The target is Immunity protein 22 from Gimesia.

Target sequence: MRFETDGKISLWLFQETADEDLDDDILKTQFGITTYDEDMLEVGGSDEWKMTPLRKVFEPMSYSASWVEDALASAKELGIKKCRRAFLILNFAYDPQKVQNPLPADPVFLGVFDYADDD

Starting minibinder sequence: MKELYPEIAKKYKKIIKEKIKEGKVSKALFYILAAQVMLEHGLKTPKDHKEIREFLLTLYKEAKKESQ

Predicted structure:
Amino acid sequence: MRFETDGKISLWLFQETADEDLDDDILKTQFGITTYDEDMLEVGGSDEWKMTPLRKVFEPMSYSASWVEDALASAKELGIKKCRRAFLILNFAYDPQKVQNPLPADPVFLGVFDYADDD
Amino acid sequence: MKELYPEIAKKYKKIIKEKIKEGKVSKALFYILAAQVMLEHGLKTPKDHKEIREFLLTLYKEAKKESQ
């Protein structure tokens, strides 16, 4: 499955998955993604695998001022306030309804959000 | 961007050396550290993220050689 879509970001949150359980490419192995541009991948979180408030995790990511409030609102609806890591893919609109395999409960696919350049 | 590299190296080469010693170097580490550099310097684009990540990898190669 290919999901490239200009102007969108996709976000995943890792809450309970241990560092030793991480695959090199969990998005391909567990989320039914065939390919994505690795130059559009960003990772937020603690370099010590610590639960960290989401705003702090998202803040360093590209264009975060344009999407952070939307992402926080979605996370609040799920009862999620912290994560160990977040994976972001720019220009990517993941759709779990198009994937036939069961998806893992962790990492959580948080959603797809619009982003904007500063102007 | 290259004008920032000495400042980045001063802080992040030490961090990378500690991760080598602890056996905690992974691909994700460099994405995470690059995001921290972007925040510290007000950078916002994936192009900037890529350039910083590549520079951090050069620091890793230097640090790995020095730790032997």

All structures and binding changes described here are computational predictions, not experimental observations.

The first variant, A35M+M38Y, is far inferior by the score to the starting design, which remains the reference. Binder Ala35 and Met38, both in helix 2, only graze the target, Ala35 at Val43 and Pro60, and Met38 at Pro60 and Ser62. With both enlarged, the binder cannot be placed reliably. Crowding near target Pro60 is a plausible cause, although the two mutations are not separated here.

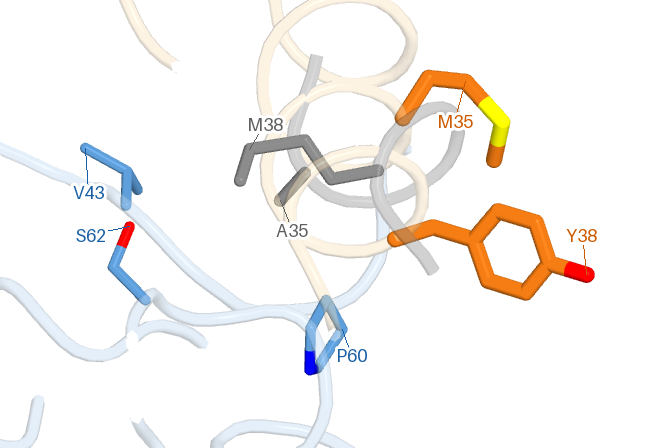
A35M+M38Y overlaid on the reference pose near target Val43, Pro60 and Ser62, with old side chains in gray, new ones in orange and target residues in blue. Here and below, any dashes link polar atoms that lie close in one sampled model; the discussion ignores those that don't recur across predictions.

With Q36R, predicted affinity increases. Binder Gln36, in helix 2, makes only glancing contact with target Gly45 and Pro60, whereas arginine forms a salt bridge with Asp47 in a target loop. The longer, positively charged side chain probably helps by giving an underused position an acidic partner. This variant becomes the reference.

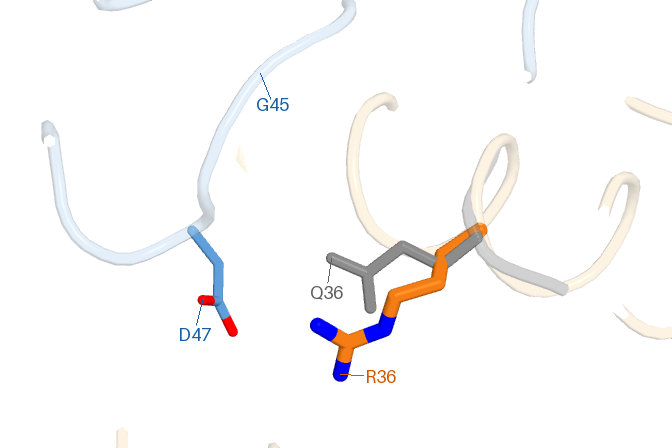
Q36R beside target Gly45 and Asp47.

H49E sharply decreases predicted affinity and is not kept. In the reference, His49 in binder helix 3 rests against target Glu42, while the variant has no dependable bound structure. Glutamate would put one negative charge next to another, so repulsion is a likely explanation.

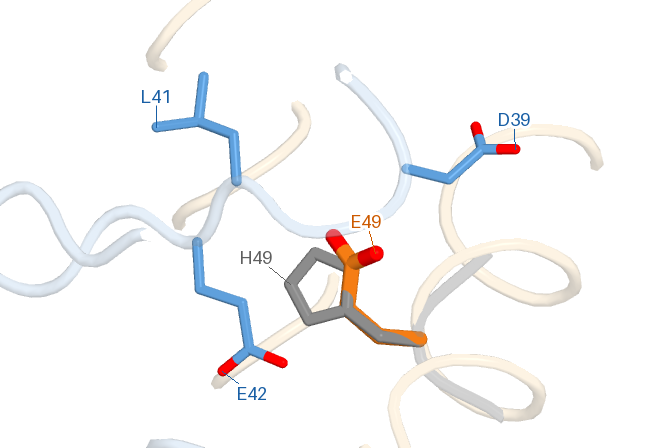
H49E with target Asp39, Leu41 and Glu42.

The A35L variant is far inferior by the score, and alanine stays. Binder Ala35 lies just within reach of target Val43 and Pro60, and with leucine no convincing complex emerges. Enlarging this residue is therefore damaging even without a mutation at binder position 38. The neighbors are hydrophobic, but there seems to be room for little more than a methyl group.

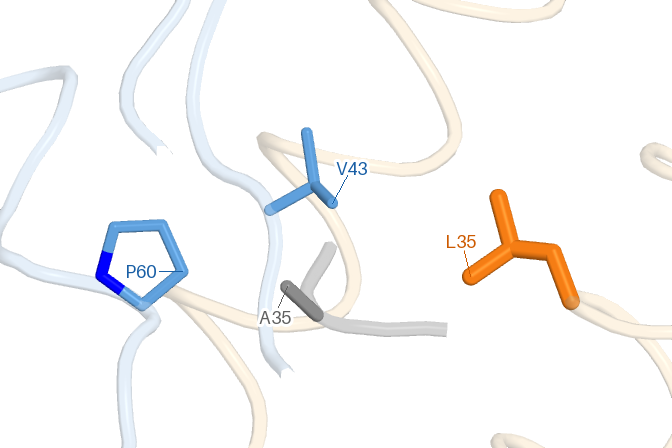
A35L overlaid on the reference pose, next to target Val43 and Pro60.

For Y31A, predicted affinity decreases steeply, so the reference is unchanged. Tyr31, in binder helix 2, hydrogen-bonds to the backbone of target Glu38 and lies against the target strand residues Leu41 and Val43. Alanine retains only the Val43 contact. Poorer coverage of this hydrophobic patch may account for the loss, though this variant alone cannot distinguish the packing from the hydrogen bond.

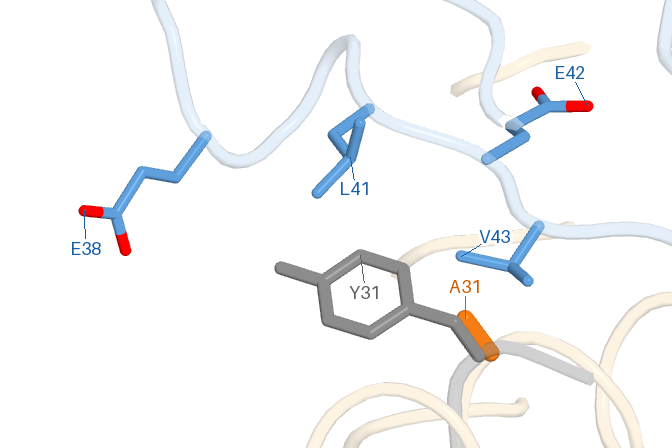
Y31A with target Glu38, Leu41, Glu42 and Val43.

K27L+L39K is far inferior to the reference by the score, and neither mutation is retained. Binder Lys27 normally forms a salt bridge with target Glu38, and binder Leu39 sits against target Glu59 and Pro60. The variant's position on the target is uncertain. One mutation removes a charge pair and the other puts a charge at a packing site, so either or both could be responsible.

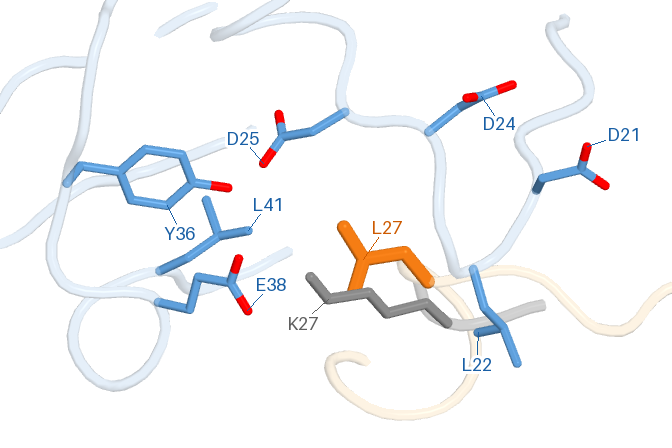
K27L from the double variant, with target residues including Asp24, Asp25, Tyr36 and Glu38.

K27V alone causes a large decrease in predicted affinity and is discarded. Valine cannot reproduce the salt bridge from binder Lys27 to target Glu38, and no reliable binding mode is found. A short hydrophobic side chain probably suits these acidic surroundings poorly, which suggests that losing the lysine could also have been enough to spoil the preceding variant.

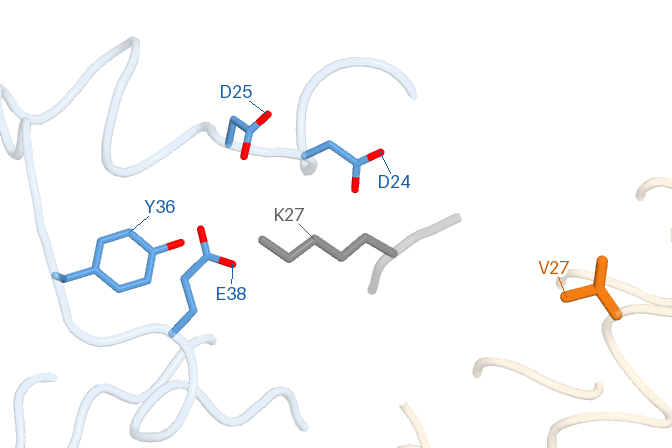
K27V overlaid on the reference pose, near target Asp24, Asp25, Tyr36 and Glu38.

S26M proves far inferior by the score, leaving the reference as it is. Ser26, in the binder loop before helix 2, has no persistent target contact, yet with methionine the complex becomes uncertain. The contacts do not explain this result. Serine may help shape the loop or the start of the helix.

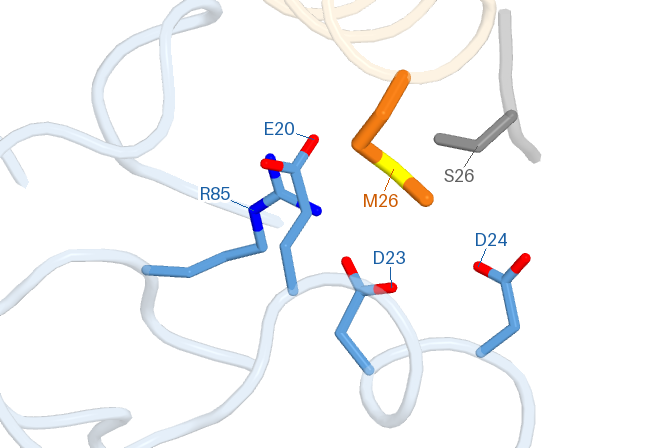
S26M overlaid on the reference pose, near target Glu20, Asp23, Asp24 and Arg85.

With P46K, predicted affinity decreases greatly, and proline is kept. Pro46, at the start of binder helix 3, nestles against target Met40, Tyr63 and Leu90. Of these, lysine keeps only Leu90, while adding a salt bridge with target Glu42 and a hydrogen bond to the backbone of target Asp39. Elsewhere, binder Lys19 loses its hydrogen bond to the backbone of target Asp47, binder Ile32 loses its contact with that same residue, and the backbone of binder Lys44 no longer bonds to target Ser62. The new polar contacts apparently cannot make up for a compact hydrophobic fit that helps seat the whole binder.

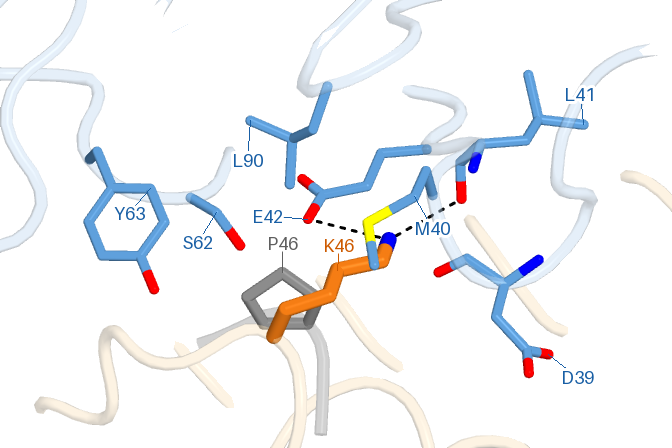
P46K among target residues including Asp39, Met40, Glu42, Tyr63 and Leu90.

The I32H variant is far inferior by the score and is dropped. Ile32, in binder helix 2, packs against target Val43, Asp47 and Arg85, whereas histidine leaves the binder without a well-defined placement. A flat, polar ring is probably a poor substitute for a branched aliphatic group that can fit against valine and the carbon portions of charged residues.

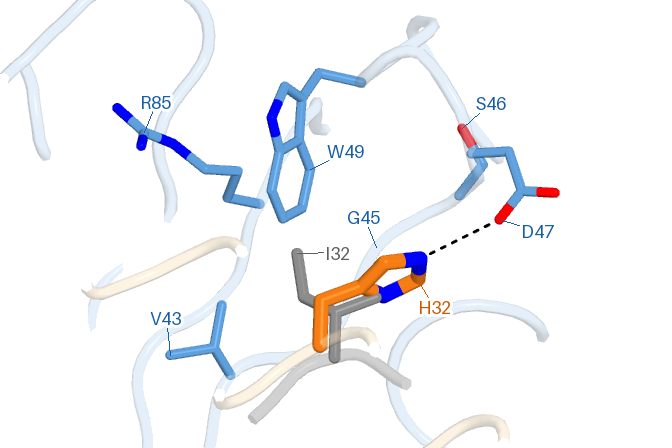
I32H with target residues including Val43, Asp47, Trp49 and Arg85.

L39H leaves predicted affinity essentially unchanged. Histidine lies against target Glu59 and Pro60 just as binder Leu39 does, so this site seems to tolerate some polarity when the packing is preserved. Binder Ser26 also gains a hydrogen bond and packing with target Glu20, with no evident net benefit. The reference keeps Leu39.

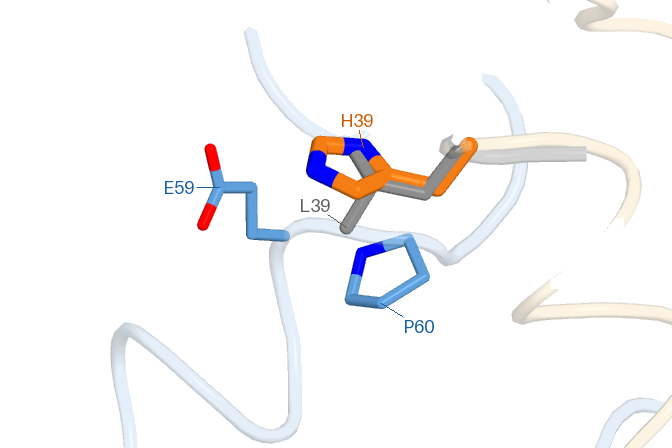
L39H beside target Glu59 and Pro60.

K27N+T45Y is inferior by the score and is not carried forward. Asparagine at binder position 27 gives up the salt bridge with target Glu38 and finds no lasting replacement. Binder Thr45, in a loop, only brushes target Ser62 and Tyr63, while tyrosine there packs against target Tyr63 and Asp117. The loss is consistent with the other replacements of Lys27. Its smaller size could reflect either the polar asparagine or the added tyrosine packing.

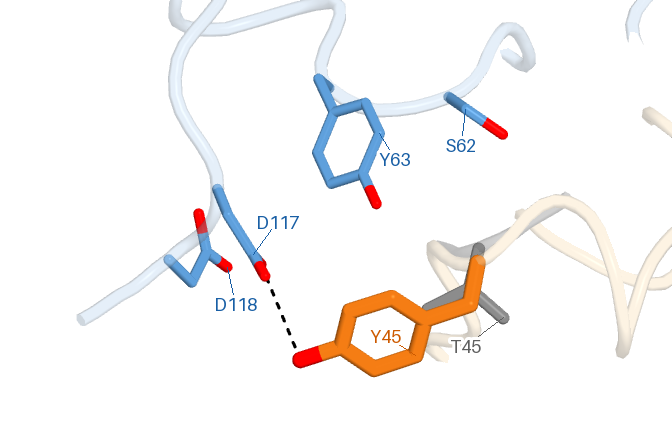
T45Y from the double variant, with target Ser62, Tyr63, Asp117 and Asp118.

For K19H+R53N, predicted affinity decreases sharply, and both original residues stay. Lys19, in binder helix 1, rests on target Asp47 and hydrogen-bonds to its backbone, while Arg53, in binder helix 3, forms a salt bridge with target Asp39. The variant yields no trustworthy complex. Both mutations shorten a basic side chain and largely or wholly remove its charge near an aspartate, a plausible cause, but their separate effects are unknown.

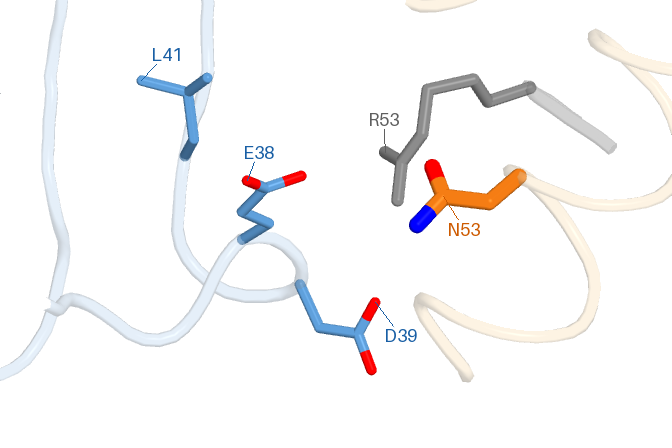
R53N from the double variant, overlaid on the reference pose near target Glu38, Asp39 and Leu41.

Y31L is superior by the score. Leucine preserves the packing of binder Tyr31 against target Leu41 and Val43, although it cannot hydrogen-bond to the backbone of target Glu38. Read alongside Y31A, this suggests that the position needs enough hydrophobic bulk to cover both strand residues, and that the hydrogen bond is dispensable. The reference now carries Y31L+Q36R.

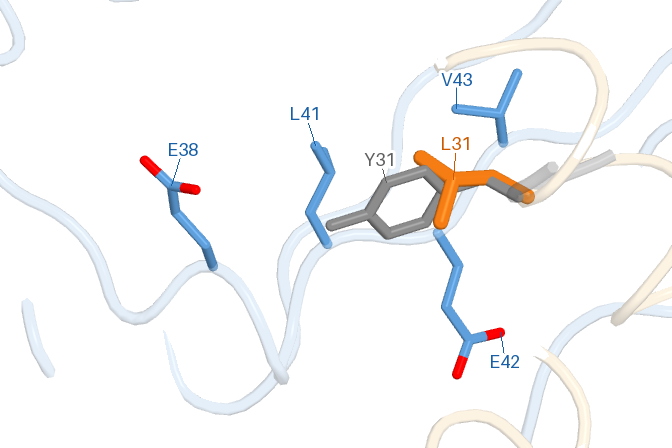
Y31L with target Glu38, Leu41, Glu42 and Val43.

A35V+R36Q brings a large decrease in predicted affinity and is set aside. In the current reference, binder Ala35 sits directly against target Pro60, and binder Arg36 pairs with target Asp47. The variant cannot be positioned with confidence. Returning to glutamine undoes an earlier gain, while valine adds bulk at a seemingly tight site and is less suited to a helix than alanine. Both may contribute.

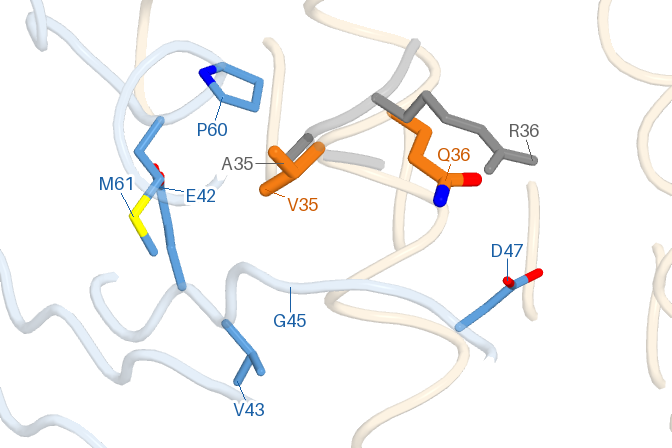
A35V+R36Q with target residues including Val43, Asp47 and Pro60.

H49E, made this time on the reference containing Leu31, is again far inferior by the score. Binder His49 still lies against target Glu42, and glutamate again gives no credible bound arrangement. The repeat supports the inference that an acid is unwelcome beside Glu42, and histidine remains.

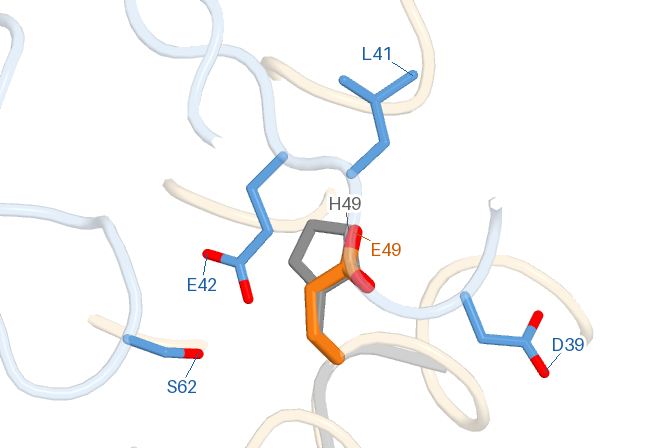
H49E overlaid on the reference pose, near target Asp39, Leu41, Glu42 and Ser62.

With A28S+M38K, predicted affinity increases. Binder position 28 stays at the fringe of the interface, with alanine lightly touching target Val43, Trp49 and Arg85, and serine lightly touching target Val43, Arg85 and Phe87. At binder position 38, methionine's marginal contact with target Pro60 and Ser62 gives way to a lysine salt bridge with target Glu42 and a hydrogen bond to Ser62. Binder Ser26 also comes to rest against target Glu20. The lysine offers the most obvious chemical explanation, but neither mutation is tested alone, so the gain belongs to the pair. Both join the reference.

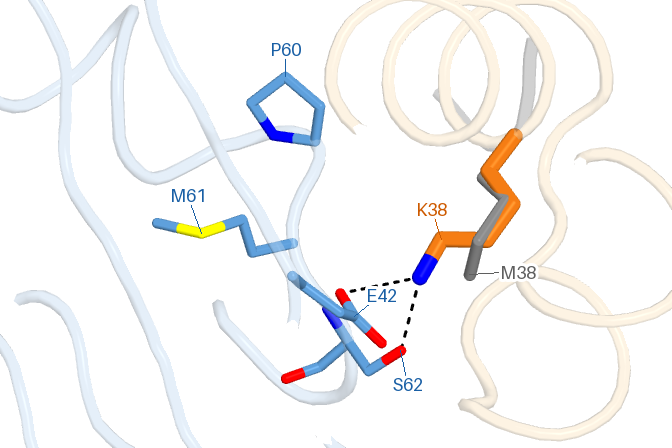
M38K from the double variant, with target Glu42, Pro60, Met61 and Ser62.

A35L on this updated reference is far inferior by the score and is not adopted. This time the complex can be modelled: leucine keeps the contact that binder Ala35 makes with target Pro60 and also reaches target Met61. However, binder Leu39 loses contact with target Glu59, and two hydrogen bonds from the binder backbone disappear, Lys44 to the backbone of target Tyr63 and Thr45 to target Ser62. The larger side chain appears to act as a wedge, gaining local contact at its neighbors' expense. That reading fits every variant that enlarges position 35.

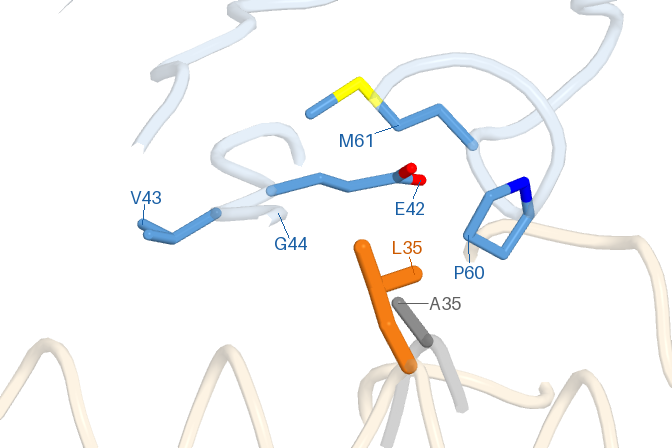
A35L with target residues including Val43, Pro60 and Met61.

The best design overall carries A28S+Y31L+Q36R+M38K. Its predicted affinity is far higher than that of the starting design, and its interface is modelled with confidence.

Final sequence: MKELYPEIAKKYKKIIKEKIKEGKVSKSLFLILAARVKLEHGLKTPKDHKEIREFLLTLYKEAKKESQ

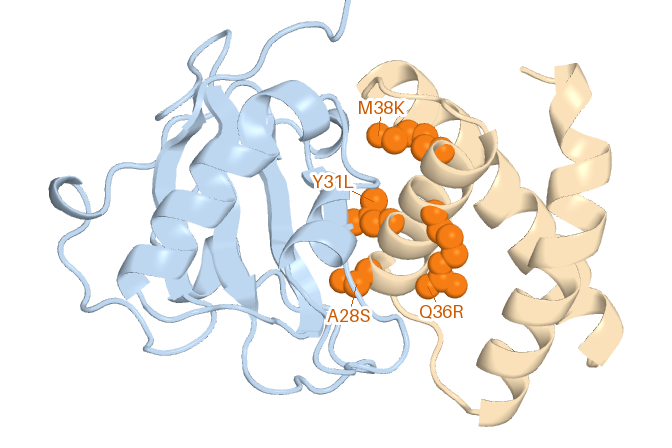
The whole final complex, with the target in pale blue, the binder in pale orange and the side chains that differ from the start as orange spheres.

For this target, the predictions favor a closely fitted hydrophobic center surrounded by positive charge. In binder helix 2, Leu31 covers target Leu41 and Val43, Ile32 also meets target Val43, and a small Ala35 fits against target Pro60. Binder position 39 accepts leucine or histidine against target Glu59 and Pro60. Binder Pro46 supplies compact packing with target Met40, Tyr63 and Leu90, while the backbone of binder Lys44 and Thr45 hydrogen-bonds to the target loop at Ser62 and Tyr63.

Around this center, the favored design pairs long basic side chains with the target's acids: binder Lys19 and Arg36 with target Asp47, Lys27 with target Glu38, Lys38 with target Glu42, Lys44 with target Asp118, and Lys50 and Arg53 with target Asp39. Among these, only Lys27 and Arg36 have direct support from single mutations.

The predictions disfavor enlarging binder Ala35, trimming position 31 to alanine, removing the charge at 27, or introducing methionine at 26, histidine at 32, lysine at 46 or glutamate at 49. They favor added contacts only where the existing packing and the loop's backbone hydrogen bonds stay in place.